Substitutions in a nanobody against a HigA antidote protein

The target was the HigA family addiction module antidote protein from Spirochaetales.

Target sequence: MDKDTYRIDLGTFGDYIKEDWMEPLGLSAYRLAKDIGISSAALGKILAGKNRMSNDVCWRLARYFGTSPNFFLTVQADYELRNSMDLFLKETEDLPVYNWGG

Starting nanobody, numbered sequentially rather than by an antibody scheme: QVQLQESGGGLVQAGGSLRLSCAASAADFSDYYMGWYRQAPGKERAAAAAAISDTYTYAADSVKGRFTISRDNAKNTVYLQMNSLKPEDTAVYYCAAVDLSDNYRVYWGQGTQVTVSS

The two are predicted to dock like this:
């Protein structure tokens, strides 16, 4: 099966933050950056999908939005993995599976 | 999809209490974070409200000790008990549900207005 036909365009982690959190709350990037104490440039790169969110920003977002401390890192990791599925499938299709049963 | 319906908002005098309810459509609550959020009207820009989540004890300093979140999984409902209300608590209060099983999608209610008169 052609690996390109498995790809589902999930969007970036930055898109998730904008669409699922900021837009429904009427929250601008400027206001969010100010409220969580990071530069507008740093937040803008995360929202544009150009930079990964750091652990520090994750804690700040979690406190701000009232989630578990690791919530946004968990979402970021899942989005990154699922957005790279075509490459992952191609690069790993011939890898052995560890035999736990001996 | 989950639909959320808030109720219990209204006008109350300072020092009073309100209990907000958020009923979720036919979804199993075990797969959701549930929380309450607020957005006050701002004169220049709307202020973001401090969030209260039933999976966390986070509360803004301004509501600590006064607001309590609870949930009734049998009724797919979360509650926000608001005591010792102040005019600064005036805001639209939103219920939110995060679907852990569906891309962490966040479903927002339409909000319920709480107005605290002095």
């Amino acid at each position: 099966m052609d690996k390109d036909t498995y790809r589902i365009d999930l969007g970036t982690f930055g898109d998730y933050i904008k669409e699922d959190w900021m837009e429904p709350l009427g929250l601008s990037a400027y206001r969010l950056a100010k409220d969580i104490g990071i530069s507008s440039a740093a937040l803008g790169k995360i929202l544009a999908g150009k930079n990964r969110m750091s652990n520090d920003v994750c804690w700040r977002l979690a406190r701000y939005f009232g989630t578990s401390p690791n919530f946004f890192l968990t979402v970021q990791a899942d989005y990154e993995l699922r957005n790279s599925m075509d490459l992952f499938l191609k690069e790993t299709e011939d890898l052995p599976v560890y035999n736990w049963g001996g | 999809q989950v639909q959320l319906q808030e109720s219990g908002g209204g006008l109350v005098q300072a020092g009073g209490s309100l209990r907000l309810s958020c009923a979720a459509s036919a979804a199993d609550f075990s797969d959701y974070y549930m929380g309450w959020y607020r957005q006050a009207p701002g004169k220049e820009r709307a202020a973001a409200a401090a969030a209260i989540s039933d999976t966390y004890t986070y509360a803004a300093d301004s509501v600590k000790g006064r607001f309590t979140i609870s949930r009734d999984n049998a009724k797919n409902t979360v509650y926000l008990q608001m005591n010792s209300l102040k005019p600064e608590d005036t805001a639209v209060y939103y219920c939110a549900a995060v679907d852990l099983s569906d891309n962490y999608r966040v479903y927002w209610g339409q909000g319920t207005q709480v107005t605290v008169s002095s």

All structures and outcomes here were predicted computationally, and none was tested experimentally.

1. The first candidate combined p.Tyr33Ile, p.Ser53Phe and p.Tyr104Asp. Binder Tyr33 had rested on target Phe71, while Ser53 had no steady partner. In CDR3, Tyr104 had packed against target Tyr16, Phe71, Val75 and Asp78, its backbone hydrogen-bonded to Tyr16. The modelled interface deteriorated sharply, and no reliable pose emerged. A carboxylate probably suited this largely hydrophobic patch poorly, although the substitutions were not separated.

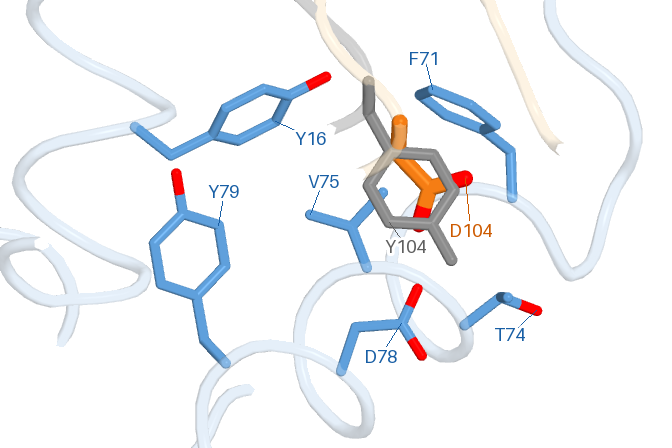
Close-up of p.Tyr104Asp, with the old side chain gray, the new one orange and target residues, including Tyr16, Phe71 and Asp78, blue. Only one of the repeated predictions is pictured each time, with dashes for its possible hydrogen bonds; the discussion ignores those that don't recur across predictions.

2. The substitution p.Asn103Gly removed a CDR3 side chain that touched target Leu10 and hydrogen-bonded to Arg82. The modelled interface was essentially unchanged, and the starting nanobody remained the working design. Glycine kept the backbone hydrogen bond to target Tyr79, suggesting that the side chain was dispensable.

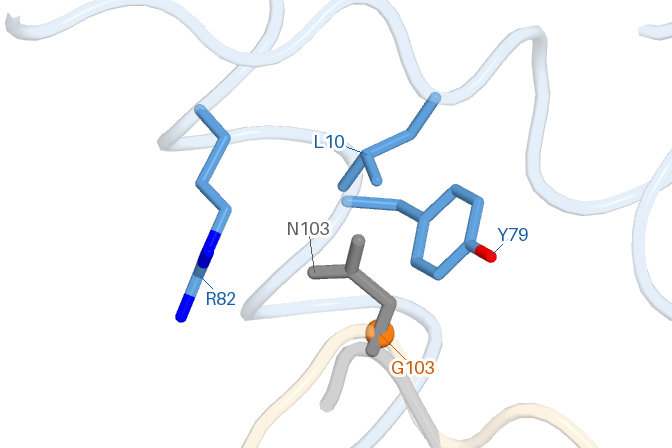
p.Asn103Gly beside target Leu10, Tyr79 and Arg82.

3. Next came p.Tyr56His, p.Tyr58Ala and p.Arg105Lys. In CDR2, Tyr56 had lain against target Thr67, Ser68 and Pro69, and Tyr58 against target Arg63 and Gly66. Binder Arg105 had formed a salt bridge with target Asp20. A large deterioration followed, leaving the pose uncertain. Lost aromatic packing or altered salt-bridge geometry could have contributed.

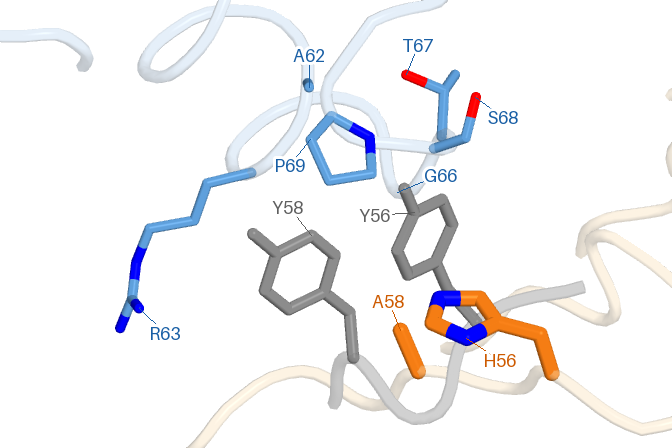
p.Tyr56His and p.Tyr58Ala, laid onto the earlier pose near target Arg63, Gly66 and Ser68.

4. This candidate carried p.Tyr56Asn, p.Asn103Val and p.Tyr104Phe, at positions facing the target's Thr67 to Pro69 stretch, Leu10 and the Phe71 patch, respectively. The modelled interface deteriorated. Without a dependable pose, the loss could not be traced to any one contact.

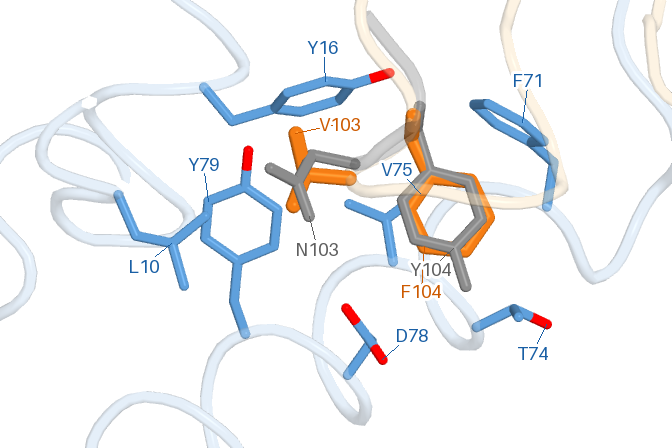
p.Tyr104Phe and p.Asn103Val with target Leu10, Tyr16, Phe71 and Tyr79.

5. On its own, p.Tyr58Ile replaced the ring lying on target Arg63 and Gly66. The modelled interface held level, and the substitution was not kept. Isoleucine touched target Gly66 and Thr67, and binder Ile52 also reached Thr67, perhaps compensating for the missing ring.

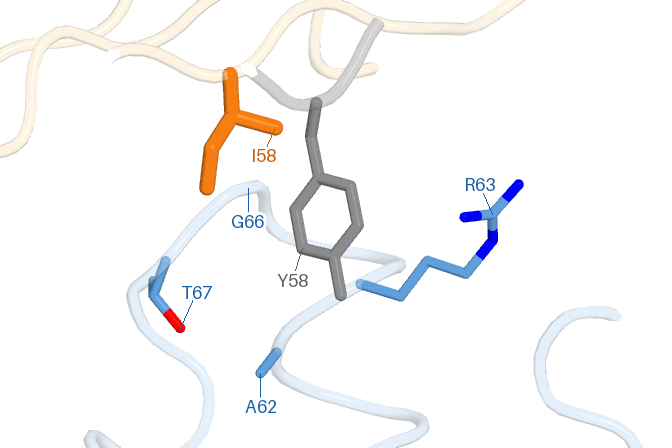
p.Tyr58Ile near target Arg63, Gly66 and Thr67.

6. The substitutions p.Tyr33Asn, p.Ala51Tyr and p.Tyr104Thr changed both tyrosines touching target Phe71, plus an alanine that grazed target Phe65 and Gly66. The modelled interface deteriorated greatly, and the nanobody could not be placed with confidence. Stripping the rings from Phe71 was a plausible cause, as was crowding at binder position 51.

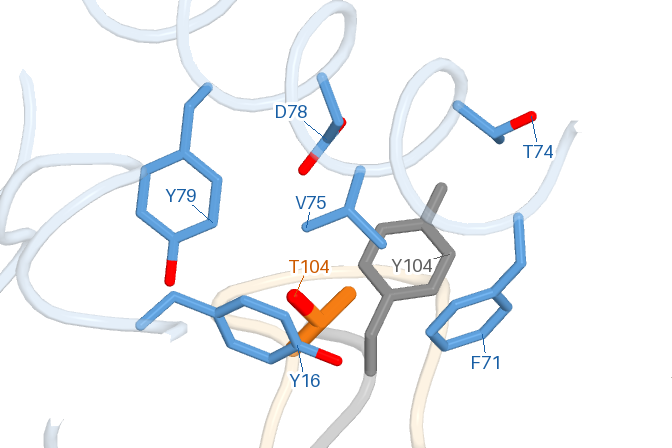
p.Tyr104Thr among target Tyr16, Phe71, Val75 and Asp78.

7. Another candidate joined p.Tyr58His, p.Val98Phe and p.Val106Arg. Binder Tyr58 had met target Arg63 and Gly66, and Val98 had packed on target Trp21 and Phe71. Binder Val106 had touched target Trp21 and Asp20, with a backbone hydrogen bond to the latter. The deterioration was severe, with no trustworthy pose. The longer side chains may not have fitted around Trp21.

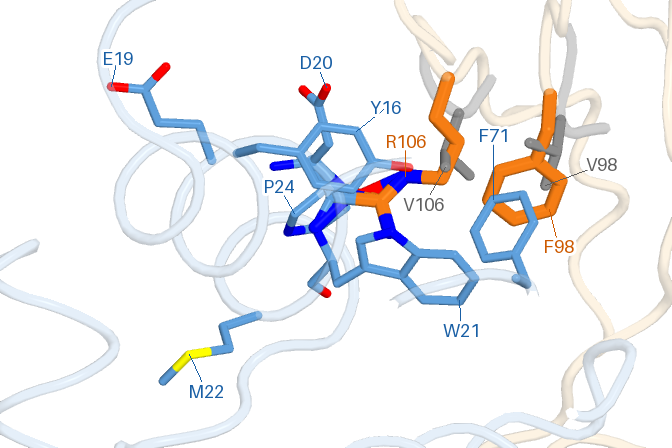
p.Val106Arg and p.Val98Phe with target Asp20, Trp21 and Phe71.

8. With p.Tyr33His, p.Tyr58Arg and p.Asn103Arg, the residues facing target Phe71, Arg63 and Arg82 changed together. The modelled interface neither improved nor deteriorated appreciably, so the working design stood. Binder His33 had no steady contact, and each new arginine lay near a target arginine. Binder Arg103 still packed on target Leu10, and binder Ala46 reached target Leu25, possibly offsetting some repulsion.

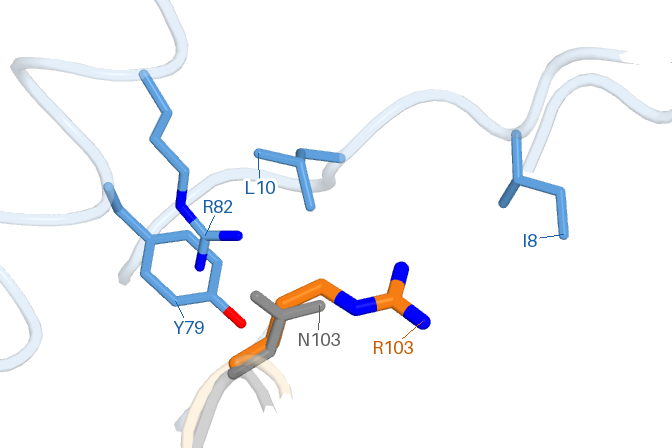
p.Asn103Arg beside target Leu10, Tyr79 and Arg82.

9. Consecutive CDR3 residues changed in p.Asn103Gly, p.Tyr104Leu and p.Arg105His. Their target partners had included Arg82, the Phe71 patch and Asp20, respectively. The modelled interface deteriorated markedly, and its geometry was unresolved. Since glycine alone had been tolerated, losing the ring, the salt bridge or both was the likelier cause.

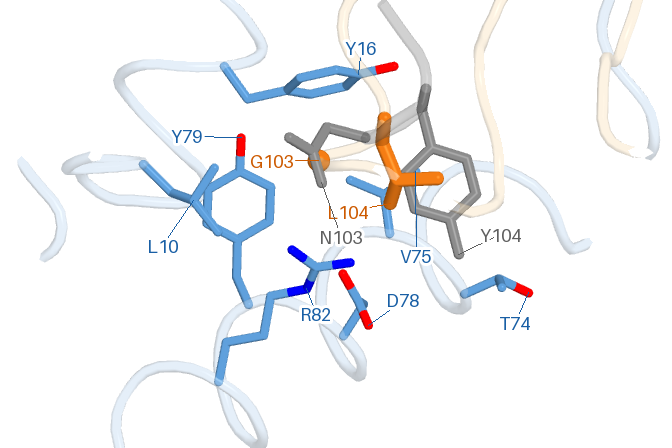
p.Tyr104Leu and p.Asn103Gly with target Tyr16, Val75, Tyr79 and Arg82.

10. The next candidate carried p.Tyr33Trp, p.Ser53His and p.Tyr56His. Binder Tyr33 had touched target Phe71, and Tyr56 the target's Thr67 to Pro69 stretch, while the serine had no regular partner. Overall the modelled interface fared about the same, and nothing was carried forward. Tryptophan lay on target Thr67 and neither histidine held a contact, suggesting that these two tyrosines were not essential.

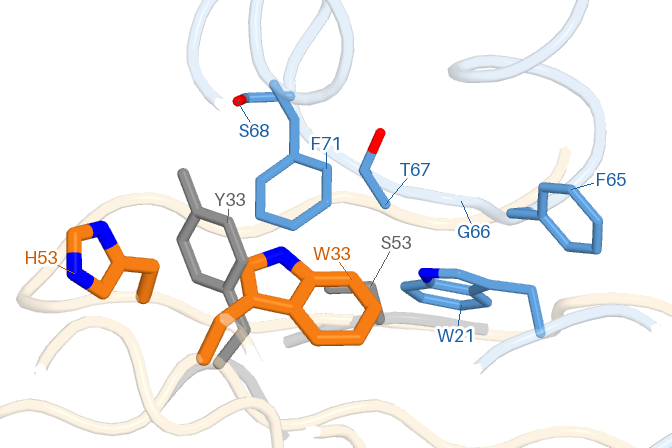
p.Tyr33Trp and p.Ser53His with target Thr67, Ser68 and Phe71.

11. Together, p.Ala51Leu, p.Tyr104Trp and p.Arg105Thr replaced the alanine brushing target Phe65 and Gly66, the tyrosine on the Phe71 patch and the arginine paired with target Asp20. The modelled interface deteriorated steeply, and no convincing pose was found. Threonine could not supply a salt bridge and tryptophan may have been too bulky, but neither was tested alone.

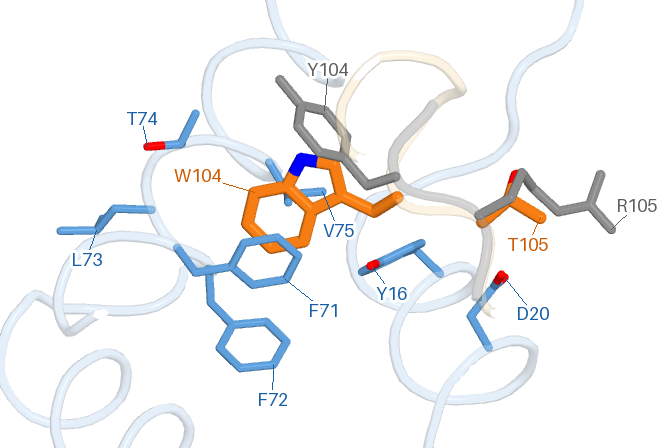
p.Tyr104Trp and p.Arg105Thr, laid onto the earlier pose near target Tyr16, Asp20 and Phe71.

12. In p.Tyr56Thr, p.Tyr58Phe and p.Val106Lys, the CDR2 tyrosines along the target's Gly66 loop changed with the valine on target Asp20 and Trp21. The result was a heavy deterioration, without a reliable pose. As in candidate 7, a long cation had replaced binder Val106, hinting that compact packing mattered more there than a charge opposite to Asp20.

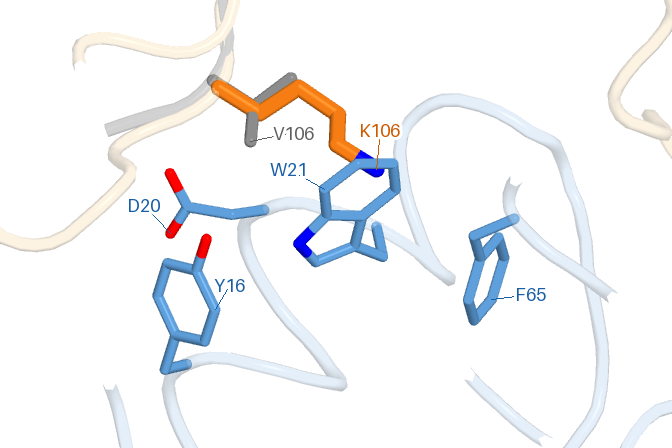
p.Val106Lys, laid onto the earlier pose near target Asp20 and Trp21.

13. The single substitution p.Ile52Thr altered a CDR2 residue with no persistent target contact. The modelled interface improved, and this became the working design. Threonine made no steady contact either, so the contacts did not explain the gain.

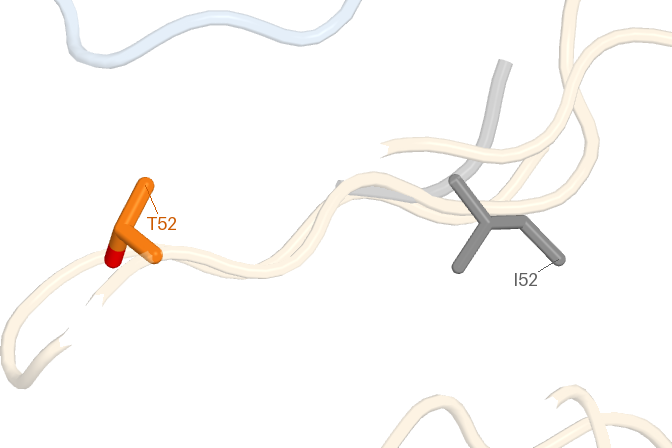
p.Ile52Thr, with the old binder laid onto the new pose and no target residue close enough to draw.

14. Onto that design went p.Tyr33Trp, p.Ala50Leu and p.Tyr104Arg. Binder Tyr33 now only grazed target Ser68, Ala50 had no steady partner, and Tyr104 still occupied the Phe71 patch. The modelled interface deteriorated. Tryptophan touched target Thr67, and leucine found no partner. Arginine kept the backbone bond to target Tyr16, packed on Phe71 and Val75 and hydrogen-bonded to Thr74. Packing on target Tyr16 and Asp78 disappeared, however, as did binder Asn103's backbone bond to target Tyr79, and these losses probably outweighed the gains.

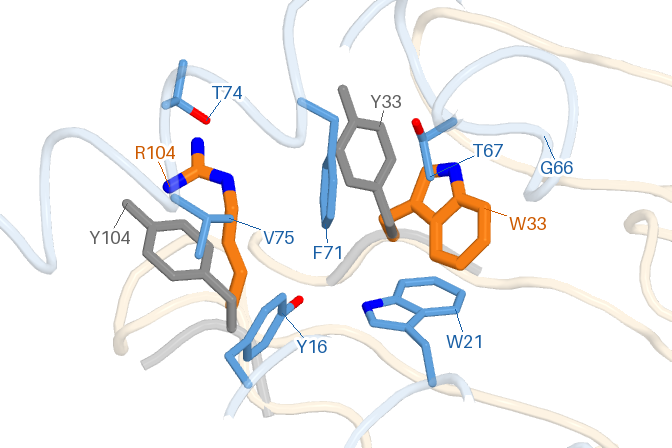
p.Tyr104Arg and p.Tyr33Trp with target Tyr16, Thr67, Phe71 and Thr74.

15. The substitution p.Val98Leu lengthened the CDR3 side chain lying against target Trp21 and Phe71. This made the modelled interface deteriorate. Leucine retained only Phe71, suggesting that the shorter, beta-branched valine fitted the two rings better.

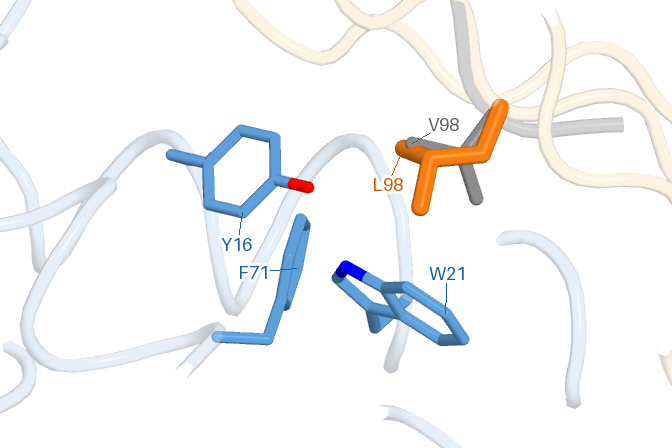
p.Val98Leu beside target Tyr16, Trp21 and Phe71.

16. This candidate combined p.Asp28Thr, p.Asp31Ser and p.Tyr58Phe. Neither CDR1 aspartate had steadily touched the target, and the tyrosine had rested on target Gly66. The modelled interface improved, and all three entered the working design. Phenylalanine stayed on Gly66, binder Tyr33 gained packing on target Ser68, and binder Trp108 lost its contact with target Trp21. Removing negative charge or the hydroxyl may have helped indirectly, but no substitution could be credited alone.

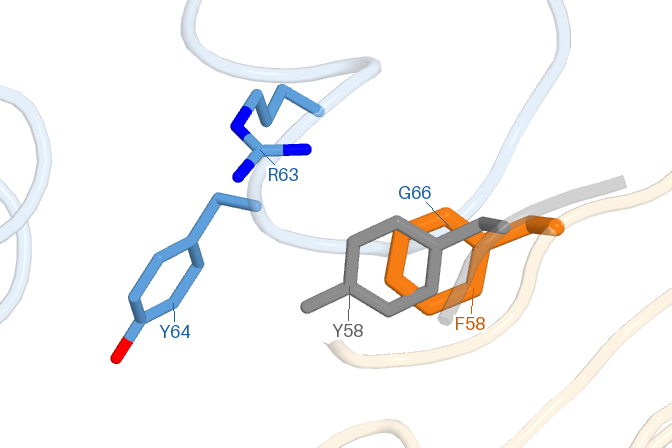
p.Tyr58Phe near target Arg63, Tyr64 and Gly66.

17. Then p.Thr55Gly removed a CDR2 side chain that had no lasting target contact. The modelled interface deteriorated. Glycine also lacked a partner, but binder Tyr33 traded a hydrogen bond to target Ser68 and packing on Ser68 and Phe71 for packing on Gly66 and a bond to its backbone. Binder Arg45 reached target Leu25. Any cost of the glycine thus seemed indirect, perhaps dependent on the neighbouring tyrosine.

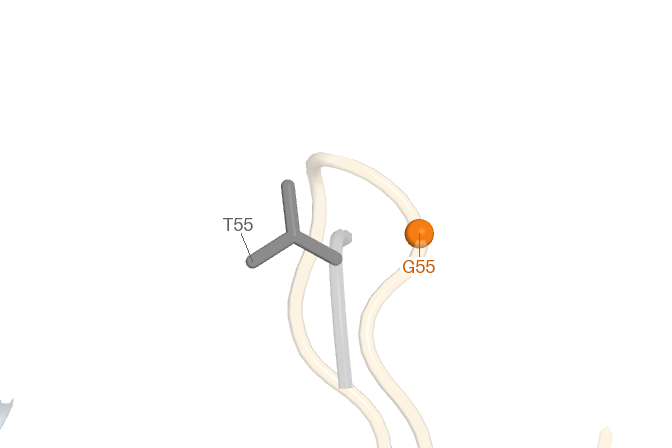
p.Thr55Gly, with no target residue near enough to show.

18. The substitutions p.Tyr32Leu and p.Tyr33Asp were combined with p.Thr55Gly. Both CDR1 tyrosines had touched target Phe71, and Tyr33 had also packed on and hydrogen-bonded to target Ser68, while the threonine had no steady partner. The modelled interface improved, giving a new working design. Binder Leu32 held no contact, Asp33 only brushed target Phe71, and the pose shifted. Framework Glu44 met target Arg31, while binder Arg45 left that like charge and target Leu27 for Leu25. Binder Tyr104 gained a hydrogen bond to target Asp78, and binder Tyr56 lost target Thr67. Better charge pairing and the new bond plausibly outweighed the lost packing, though the credit belonged to the combination.

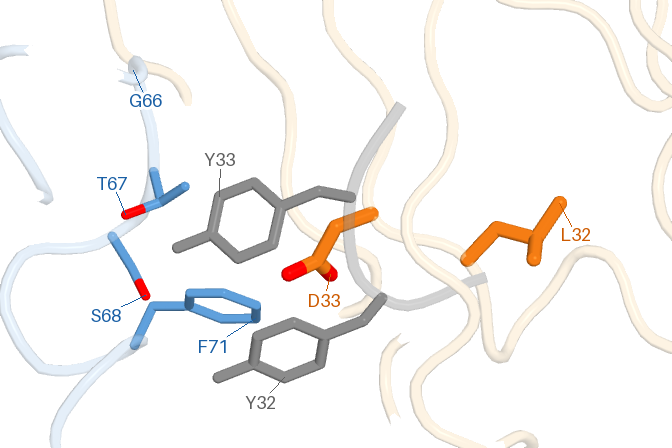
p.Tyr33Asp and p.Tyr32Leu with target Gly66, Thr67, Ser68 and Phe71.

19. Alone, p.Tyr104Phe removed the hydroxyl from a residue that packed on target Tyr16, Phe71, Val75, Asp78 and Tyr79 and hydrogen-bonded to Asp78. The modelled interface deteriorated, and tyrosine stayed. Phenylalanine kept the backbone bond to target Tyr16 and most of the packing, exchanging Tyr79 for Thr74, so the missing bond to Asp78 was the likely cost.

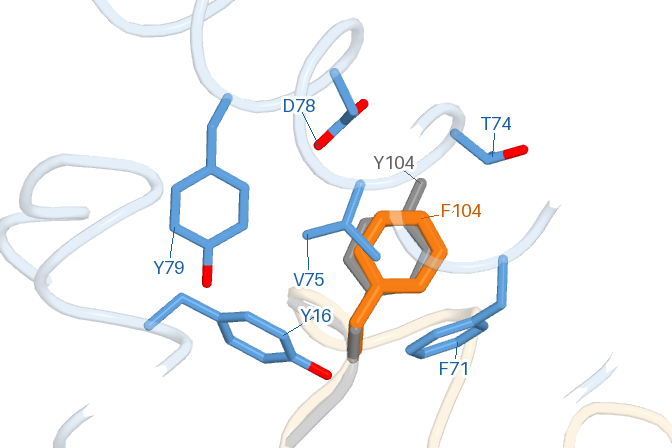
p.Tyr104Phe among target Tyr16, Thr74, Asp78 and Tyr79.

The best design overall was candidate 18: QVQLQESGGGLVQAGGSLRLSCAASAATFSSLDMGWYRQAPGKERAAAAAATSDGYTFAADSVKGRFTISRDNAKNTVYLQMNSLKPEDTAVYYCAAVDLSDNYRVYWGQGTQVTVSS

It carried p.Asp28Thr, p.Asp31Ser, p.Tyr32Leu, p.Tyr33Asp, p.Ile52Thr, p.Thr55Gly and p.Tyr58Phe. Its modelled interface was greatly improved over the start and was predicted with moderate confidence.

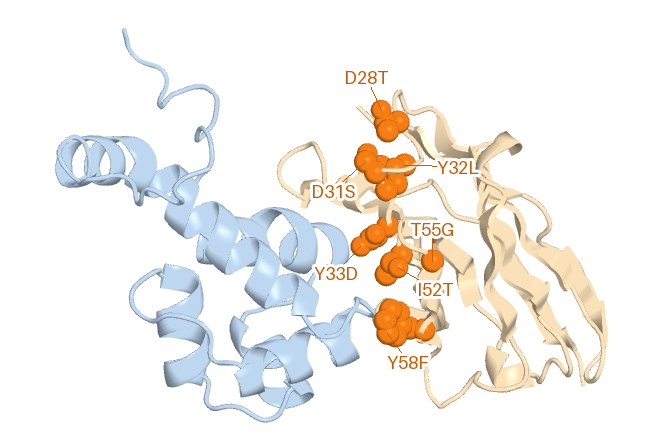
The whole final complex, with the target pale blue, the binder pale orange and side chains that differ from the start as orange spheres.

The predictions favored an interface carried by the original CDR3. They preferred tyrosine at 104, with its ring on the target's Tyr16, Phe71 and Val75 and its hydroxyl on Asp78. Compact valines at binder positions 98 and 106 suited target Trp21, and binder Arg105 paired with target Asp20 and hydrogen-bonded to Tyr79, although positions 105 and 106 were never varied alone. Binder position 103 was more forgiving.

The framework supplied the remaining contacts, none tested by substitution: Tyr37 lay on target Phe65, Arg45 and Trp108 lay on target Leu25, and Glu44 and Asp61 formed salt bridges with target Arg31 and Arg63, respectively. Gains came from CDR1 and CDR2, apparently indirectly and depending on context. The predictions therefore favored varying those loops, while avoiding replacement of binder Tyr104 or Arg105, extra bulk at 98 and long cations at 106.